# Side-chain swaps in an antibody Fv designed against the bacterial sulfur carrier protein ThiS

Target sequence: MSFDVATGTIAVRVNGEAREVPAGSTVADLARILDLPDAGVAIAVDDDVVPAARWAKVSLRADAQVDVLTAVQGG

Starting Fv, numbered sequentially along each chain: VH: QVQLVQSEAEVKKPGSSVKVSCKASGGTSDNYEISWVRQAPGQGLEWMGGIISDSGIGNYAQKFQGRVTITADKSTSTAYMELSSLRSEDTAVYYCARRDFNYYDERSRSFQYWGQGTLVTVSS VL: DIQMTQSPSSLSASVGDRVTITCRASQSIKRRLNWYQQKPGKAPKLLIYAASNLESGVPSRFSGSGSGTDFTLTISSLQPEDFATYYCQQFSRLRPTFGQGTKVEIK

Here is the predicted structure of the unmutated complex.
């Protein structure tokens, strides 16, 4: 029930822009930090799409390239 | 393993649309991208866009934004590319290509499987 | 988008020759560079991924090297089945681009 939080931060890039997140953050943690909607979102780490079911299981490394895609109407 | 089979060649008039299909068989992954790559006669390869299987989200090259629609039907394991407002310069072989996502595998950033190509001829 | 420039655009070589093809990216792509082989009337075939890793079933006479902006595909001893067009291709931000291709012809 209590969480052990790693100290310090790591830098990642989200859609080309640098962002600091807590060391040990998962893709799910990043989605929460970015306040992303529950549906209509895909997240890739280093051009490898992480399915939503695995977001909580995939840890971010320093210098990860994260791309967030959202649904586009009228494509 | 994975085989991609595309629909047959088509001849179209300028201003019309074409919809090319790409049926997949033999794969075990349910997390992949189907991309479309075209090749005009005597020319190189040009990425048009792709669709992510898990989310159904499309990602398009800027050149084709607004003219191309990429969709998928999971029940038939078939992806589709529709290109509208055809012009003579759209005459090309259209390939579907697939990459399977697999954590920590650099191969995931490559097109591992290709369809046989579909020739679309736009004649004025 | 990242531009990929291949050199040469074509070359003639004999069976047994060592062939070298280069590819330059307009900005650093680290090792996110693939090589494809395409024969006339056929779909491209993946040869090398991540700059230097051979795809399964690709003969060991093919090798790739480089990182950053400059990459090389080498065929150590050209065989008759290697006469084809070769394309480099990068992935960055989910938006791949291809080089113009290098046609390897029999001399």
């Amino acid at each position: 029930m209590s969480f052990d939080v790693a100290t310090g931060t790591i830098a990642v890039r989200v859609n080309g822009e640098a962002r600091e997140v807590p060391a040990g953050s998962t893709v799910a943690d990043l989605a929460r930090i970015l306040d992303l909607p529950d549906a209509g979102v895909a997240i890739a780490v280093d051009d490898d799409v992480v399915p939503a079911a695995r977001w909580a299981k995939v840890s971010l490394r320093a210098d990860a390239q994260v791309d967030v895609l959202t649904a586009v109407q009228g494509g | 393993q994975v085989q991609l089979v595309q629909s047959e060649a088509e001849v179209k008039k300028p201003g019309s649309s074409v919809k090319v299909s790409c049926k997949a068989s033999g794969g075990t992954s349910d997390n992949y991208e189907i991309s479309w790559v075209r090749q005009a006669p005597g020319q190189g390869l040009e990425w048009m866009g792709g669709i992510i299987s898990d989310s159904g989200i499309g990602n398009y090259a800027q050149k084709f934004q607004g003219r191309v629609t990429i969709t998928a039907d999971k029940s038939t394991s078939t992806a589709y590319m529709e290109l509208s407002s055809l012009r003579s310069e759209d005459t090309a072989v259209y390939y579907c290509a697939r990459r399977d996502f697999n954590y920590y595998d650099e191969r995931s950033r490559s097109f591992q499987y290709w369809g046989q190509g579909t020739l679309v001829t736009v004649s004025s | 988008d990242i531009q990929m420039t291949q050199s040469p655009s074509s070359l003639s070589a004999s069976v047994g020759d060592r062939v070298t093809i280069t590819c330059r990216a307009s900005q650093s792509i680290k090792r996110r560079l693939n090589w494809y082989q395409q024969k006339p009337g056929k779909a491209p075939k993946l040869l090398i991924y991540a700059a230097s890793n051979l795809e399964s079933g690709v003969p060991s006479r093919f090798s790739g090297s480089g990182s950053g902006t400059d990459f090389t595909l080498t065929i150590s001893s050209l065989q008759p089945e290697d006469f084809a067009t070769y394309y480099c291709q990068q992935f960055s931000r989910l938006r791949p681009t291809f080089g113009q291709g290098t046609k390897v012809e029999i001399k």

All structures and outcomes here are model predictions, and none has been checked by experiment.

## VH D54E, I57V and R109Y

In CDR-H2, Asp54 rests against ThiS Pro51, and Ile57 covers ThiS Gly40, Val41, Ala42, Leu69 and Thr70. In CDR-H3, Arg109 contacts ThiS Asp47 and hydrogen-bonds to the Asp46 backbone.

Together, the swaps are predicted to improve binding, and this variant becomes the baseline. VH Glu54 hydrogen-bonds to the ThiS Ala52 backbone, Val57 keeps the old contacts except Ala42, and Tyr109 hydrogen-bonds to ThiS Asp48. VH Asn31 and Arg99 lose their hydrogen bonds to the target. Glutamate's longer reach may help, but no swap can be credited alone.

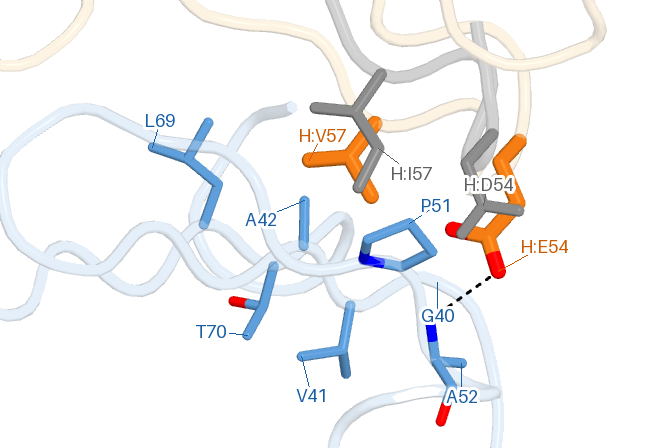
VH I57V and D54E near ThiS Gly40 to Ala42, Pro51, Ala52, Leu69 and Thr70, with old side chains gray, new ones orange and target residues blue. These views use one predicted model apiece and draw its polar contacts as dashes; the discussion ignores those that don't recur across predictions.

## VL S92D

Ser92 in CDR-L3 only grazes ThiS Asp47. With aspartate here, computed binding drops sharply, and the swap is discarded. The model can no longer place the Fv reliably, plausibly because the new carboxylate is repelled by the acidic ThiS loop from Asp46 to Asp48.

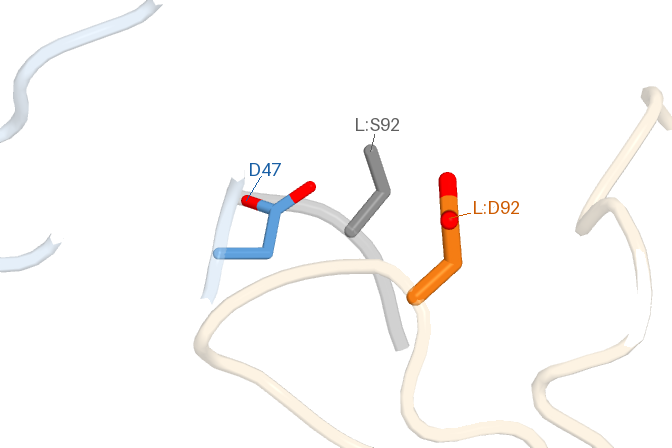
VL S92D beside ThiS Asp47.

## VH E54D and VL S92D

VH Glu54 bonds to the ThiS Ala52 backbone, while VL Ser92 lies at the edge of ThiS Asp47. This variant is far less likely to bind, by the model, and the baseline stands. Its placement is again uncertain. S92D does as much alone, so the result says little about E54D.

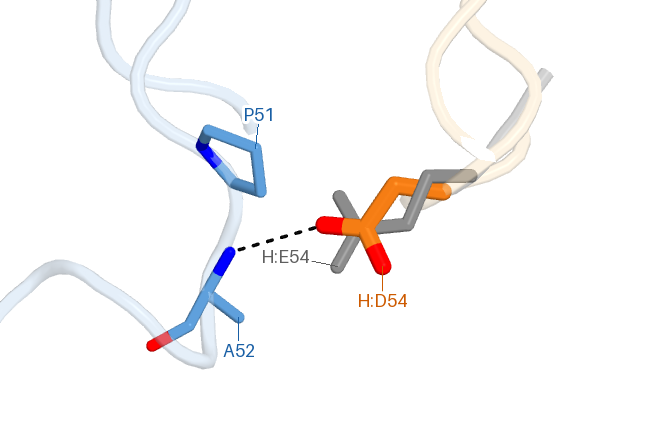
VH E54D near ThiS Pro51 and Ala52.

## VH E54Q

This swap removes the charge from the CDR-H2 glutamate that bonds to the ThiS Ala52 backbone. The modelled interaction gets weaker, so glutamate stays. VH Gln54 holds no lasting target contact, suggesting that a charged carboxylate is the better partner for that backbone.

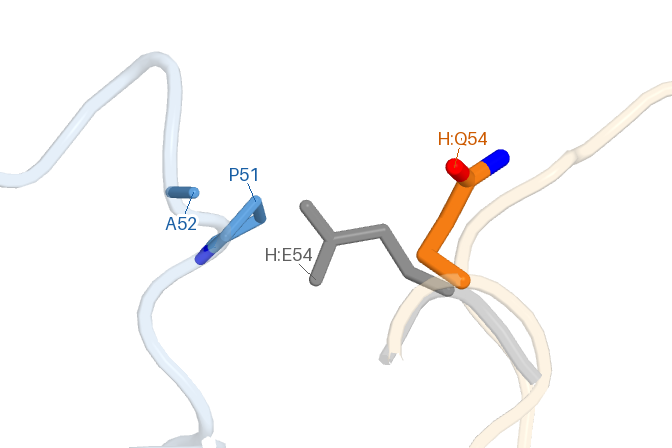
VH E54Q near ThiS Pro51 and Ala52.

## VH F101I and Y109R

In CDR-H3, Phe101 lies against ThiS Val49, and Tyr109 contacts ThiS Asp47 and hydrogen-bonds to Asp48. Computed binding goes up, and both swaps enter the baseline.

VH Ile101 keeps the Val49 contact, and the restored Arg109 forms a salt bridge with ThiS Asp48. VH Glu54 also settles against ThiS Pro51 and Ala52. A positive charge should suit the acidic loop, though its effect cannot be separated from that of F101I.

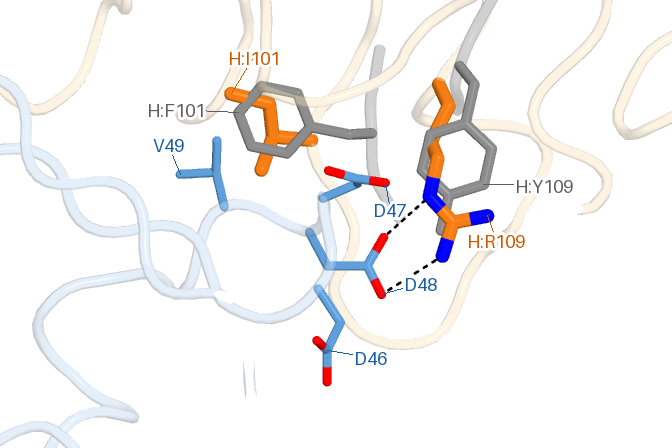
VH Y109R and F101I beside ThiS Asp46, Asp47, Asp48 and Val49.

## VH N31L, I101S and Y104L

Asn31 in CDR-H1 brushes ThiS Pro51. In CDR-H3, Ile101 sits on ThiS Val49, and Tyr104 skims ThiS Asp48 and Arg54. The combination is predicted to impair binding severely and is dropped.

VH Leu31 gains contact with ThiS Val49 and Pro51, but Ser101 scarcely reaches Val49, and Leu104 has no persistent partner. Losing nonpolar cover at VH 101 is a plausible cause, though not an isolated one.

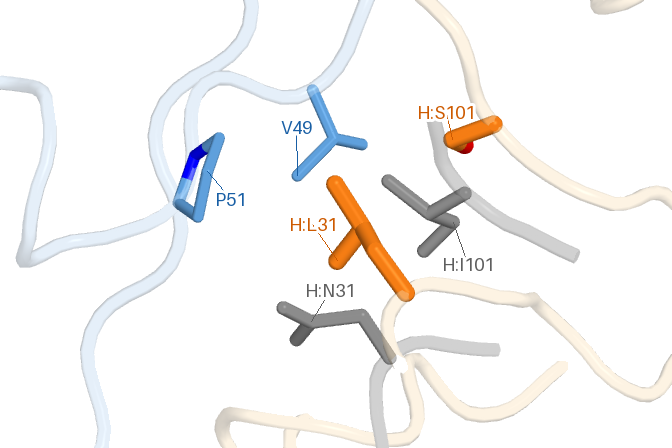
VH N31L and I101S near ThiS Val49 and Pro51.

## VH Y103G

Tyr103 in CDR-H3 spreads across ThiS Asp48, Val50, Arg54 and Val58. Without its side chain, the Fv is less likely to bind, by the model, and tyrosine is retained. Glycine leaves only a faint contact with Asp48, so it probably uncovers this surface and may also loosen the loop.

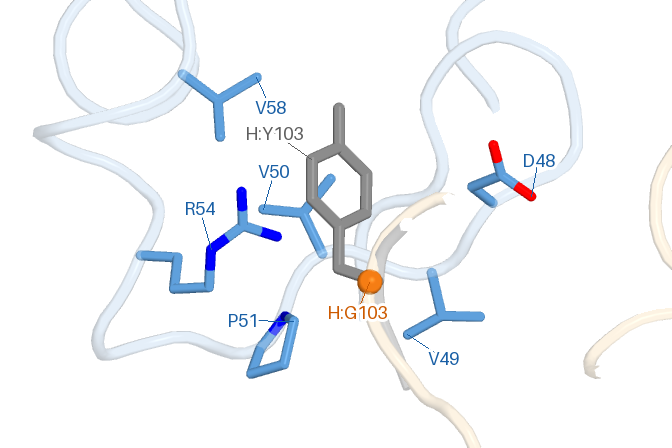
VH Y103G near ThiS Asp48 to Pro51, Arg54 and Val58.

## VL F91M

Phe91 in CDR-L3 makes marginal contact with ThiS Asp47. Computed binding is essentially unchanged, as is the baseline. Methionine is equally peripheral, which may explain the tolerance.

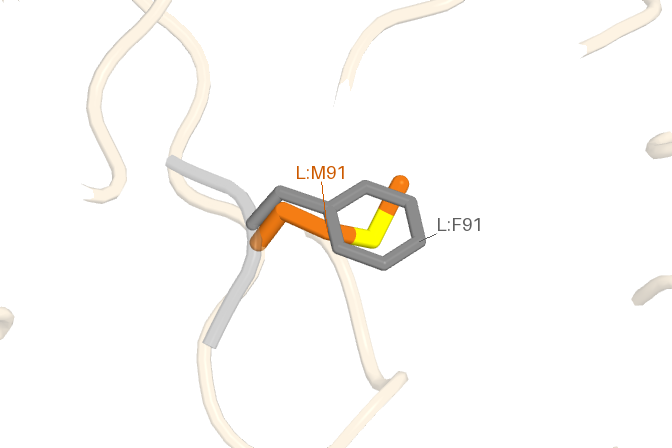
VL F91M, with no target residue close enough to be drawn.

## VL L94Y

Leu94 in CDR-L3 meets a nonpolar patch of ThiS Ala44, Val49 and Leu69. The modelled interaction gets much weaker with tyrosine, and leucine stays.

VL Tyr94 keeps Ala44 and Leu69, reaches ThiS Asp47 and hydrogen-bonds to Asp67, but leaves Val49. VH Val57, Asn59 and Tyr103 lose their respective contacts with ThiS Gly40, Leu69 and Arg54, while other contacts form. The bulky ring may shift the whole Fv at a cost the hydrogen bond cannot repay.

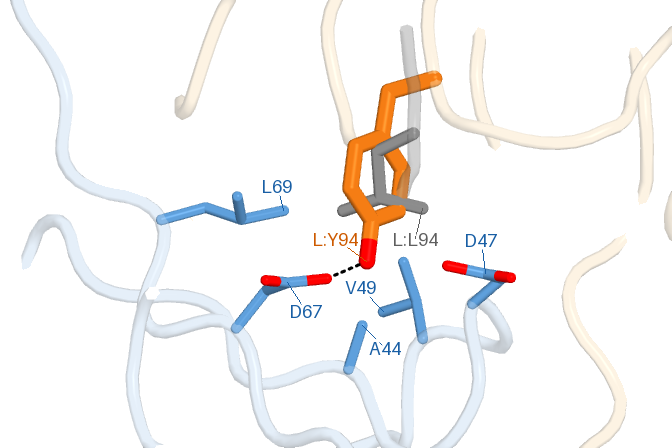
VL L94Y among ThiS Ala44, Asp47, Val49, Asp67 and Leu69.

## VH Y103F

This swap takes the hydroxyl off the CDR-H3 ring that covers ThiS Asp48, Val50, Arg54 and Val58. Predicted binding holds about level, and the baseline keeps tyrosine. VH Phe103 retains only Arg54 and Val58. Taken with the glycine variant, this suggests that the ring matters more than its hydroxyl.

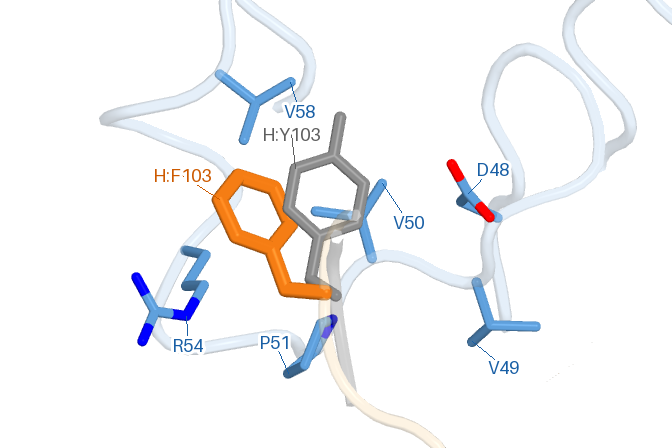
VH Y103F near ThiS Asp48 to Pro51, Arg54 and Val58.

## VH S55Y and VL S92K

VH Ser55 in CDR-H2 skirts ThiS Gly40, Val41 and Ala42, and VL Ser92 grazes ThiS Asp47. Computed binding goes down, and neither swap is kept.

VH Tyr55 leans on ThiS Ala42, but neighboring Glu54 loses its hold on ThiS Pro51 and Ala52, including the hydrogen bond. VL Lys92 forms no salt bridge. The tyrosine may displace CDR-H2, although the lysine could share the blame.

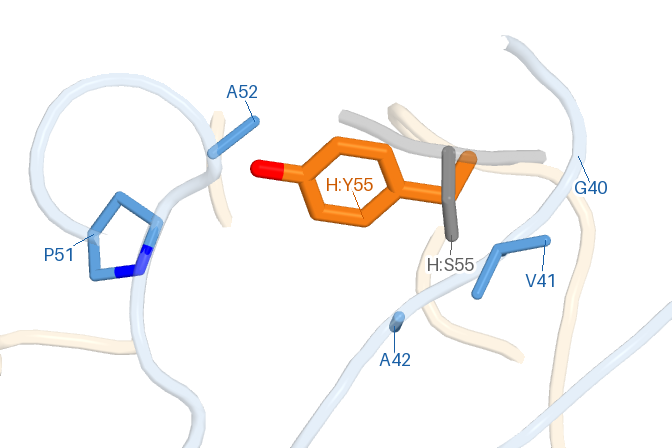
VH S55Y near ThiS Gly40, Val41, Ala42, Pro51 and Ala52.

## VL R32T

Arg32 in CDR-L1 hydrogen-bonds to the ThiS Asp46 backbone and forms a salt bridge with Asp47. Threonine makes little difference to computed binding and is not adopted. It loses both bonds, while VH Arg109 gains contact with Asp47. That may compensate, or the exposed bonds may be worth little in water.

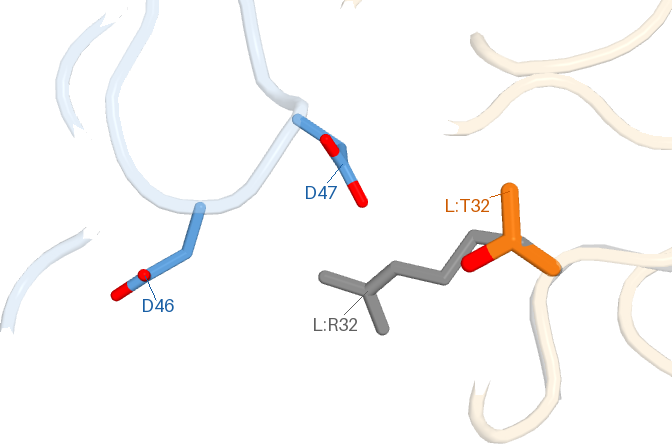
VL R32T beside ThiS Asp46 and Asp47.

## VL R32K

Lysine replaces the same arginine, which bonds to ThiS Asp46 and Asp47. The variant is about as likely to bind, by the model, and arginine remains. VL Lys32 preserves the Asp47 salt bridge but loses the backbone bond, again suggesting a tolerant position.

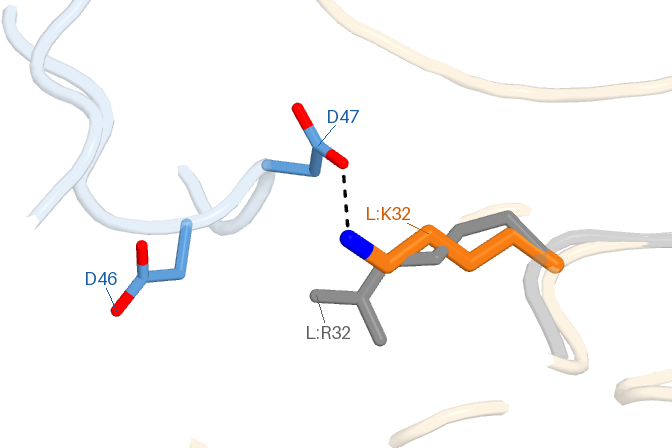
VL R32K beside ThiS Asp46 and Asp47.

## VL R93Y and L94M

Arg93 in CDR-L3 lies along ThiS Gln65, forms a salt bridge with Asp67 and bonds through its own backbone to Asp47. Leu94 covers ThiS Ala44, Val49 and Leu69. The pair is predicted to impair binding greatly and is set aside.

VL Tyr93 keeps the backbone bond and the Gln65 contact but loses the salt bridge. VL Met94 trades ThiS Leu69 for Asp67. That acid thus loses its countercharge and gains a nonpolar neighbor, a plausible penalty involving both swaps.

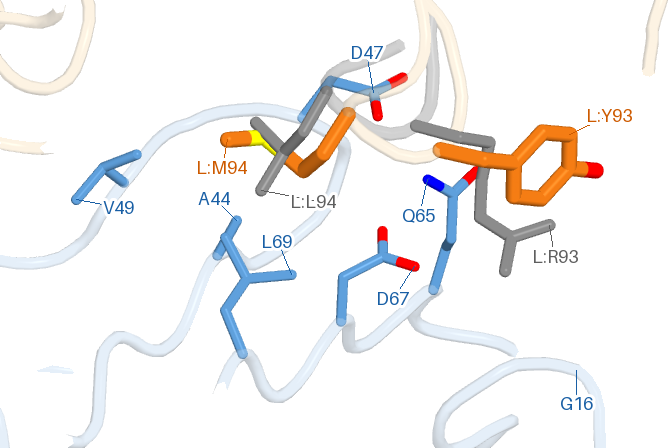
VL L94M and R93Y near ThiS Gly16, Ala44, Asp47, Val49, Gln65, Asp67 and Leu69.

## VH I52F

Ile52 in CDR-H2 only just reaches ThiS Ala42, Val49 and Leu69. The modelled interaction gets stronger, making this variant the baseline. VH Phe52 sits firmly against those same residues, probably filling nonpolar space that isoleucine leaves open. Nearby, VL Leu94 gives up its contact with ThiS Val49.

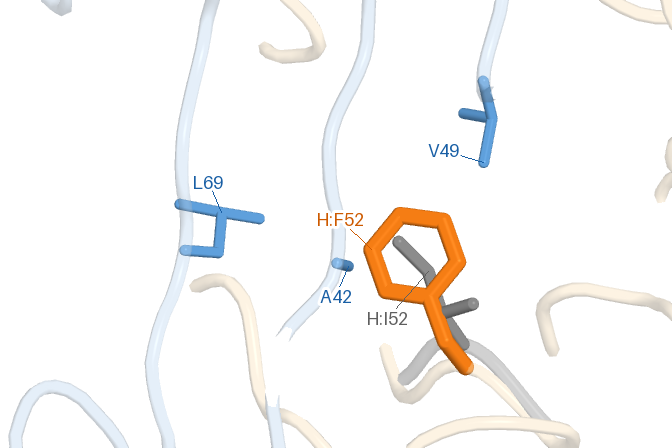
VH I52F against ThiS Ala42, Val49 and Leu69.

## VL L94F

Leu94 now rests on ThiS Ala44 and Leu69. Computed binding falls with phenylalanine, so leucine is kept. The ring spreads further, adding ThiS Ala42, Ile43 and Asp67, and these contacts alone do not explain the decline. As with tyrosine, an aromatic side chain may be too bulky here.

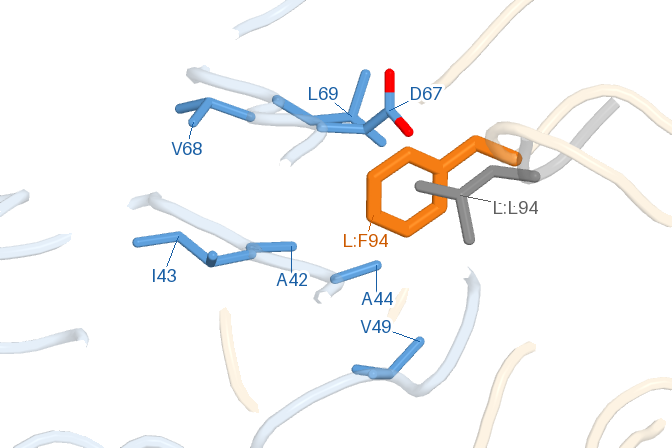
VL L94F near ThiS Ala42 to Ala44, Val49 and Asp67 to Leu69.

## VH N31M and F52I

Asn31 in CDR-H1 brushes ThiS Pro51, and Phe52 in CDR-H2 covers ThiS Ala42, Val49 and Leu69. This variant is less likely to bind, by the model, and the baseline stands.

VH Met31 gains ThiS Val49 and Pro51, but Ile52 retreats to glancing contact, and VH Tyr103 loses ThiS Arg54. Undoing the earlier I52F gain is the likely cause, leaving methionine's own effect unclear.

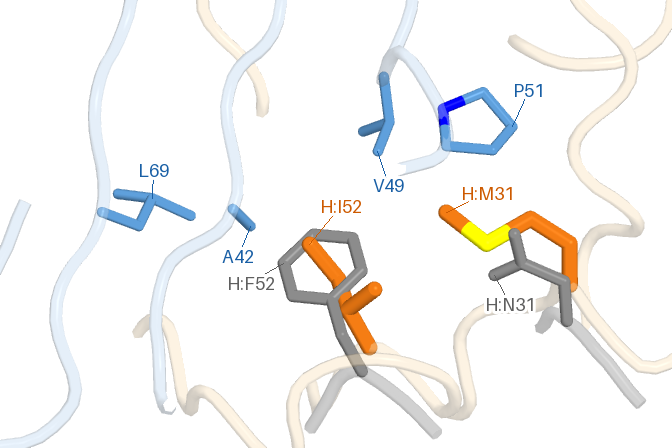
VH F52I and N31M near ThiS Ala42, Val49, Pro51 and Leu69.

## The final design and what ThiS wants from a binder

The best design overall carries VH I52F, D54E, I57V and F101I, with VH Arg109 restored and VL unchanged. It is predicted to bind far better than the starting Fv, and its interface is modelled with confidence.

Final sequence: VH: QVQLVQSEAEVKKPGSSVKVSCKASGGTSDNYEISWVRQAPGQGLEWMGGIFSESGVGNYAQKFQGRVTITADKSTSTAYMELSSLRSEDTAVYYCARRDINYYDERSRSFQYWGQGTLVTVSS VL: DIQMTQSPSSLSASVGDRVTITCRASQSIKRRLNWYQQKPGKAPKLLIYAASNLESGVPSRFSGSGSGTDFTLTISSLQPEDFATYYCQQFSRLRPTFGQGTKVEIK

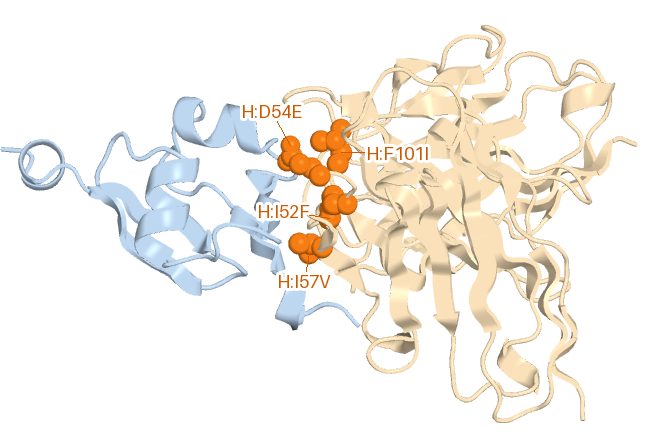
The final complex, with ThiS pale blue, the Fv pale orange and side chains that differ from the start as orange spheres.

The predictions favor close-fitting nonpolar cover over ThiS Ala42, Ala44, Val49 and Leu69: phenylalanine at VH 52 and leucine at VL 94, supported by VH Val57 and Ile101. They also favor an aromatic ring at VH 103, against ThiS Arg54 and Val58, and glutamate at VH 54 for the ThiS Ala52 backbone.

Around the target's acids, the preferred designs place arginine at VH 109 for Asp48 and VL 93 for Asp67, although neither is tested alone. VL 32 and VL 91 tolerate the swaps tried.

The predictions argue against aspartate at VL 92, aromatic rings at VL 94, glycine at VH 103 and glutamine at VH 54. Serine at VH 101 and tyrosine at VH 55 or VL 93 are also suspect, but appear only alongside other swaps.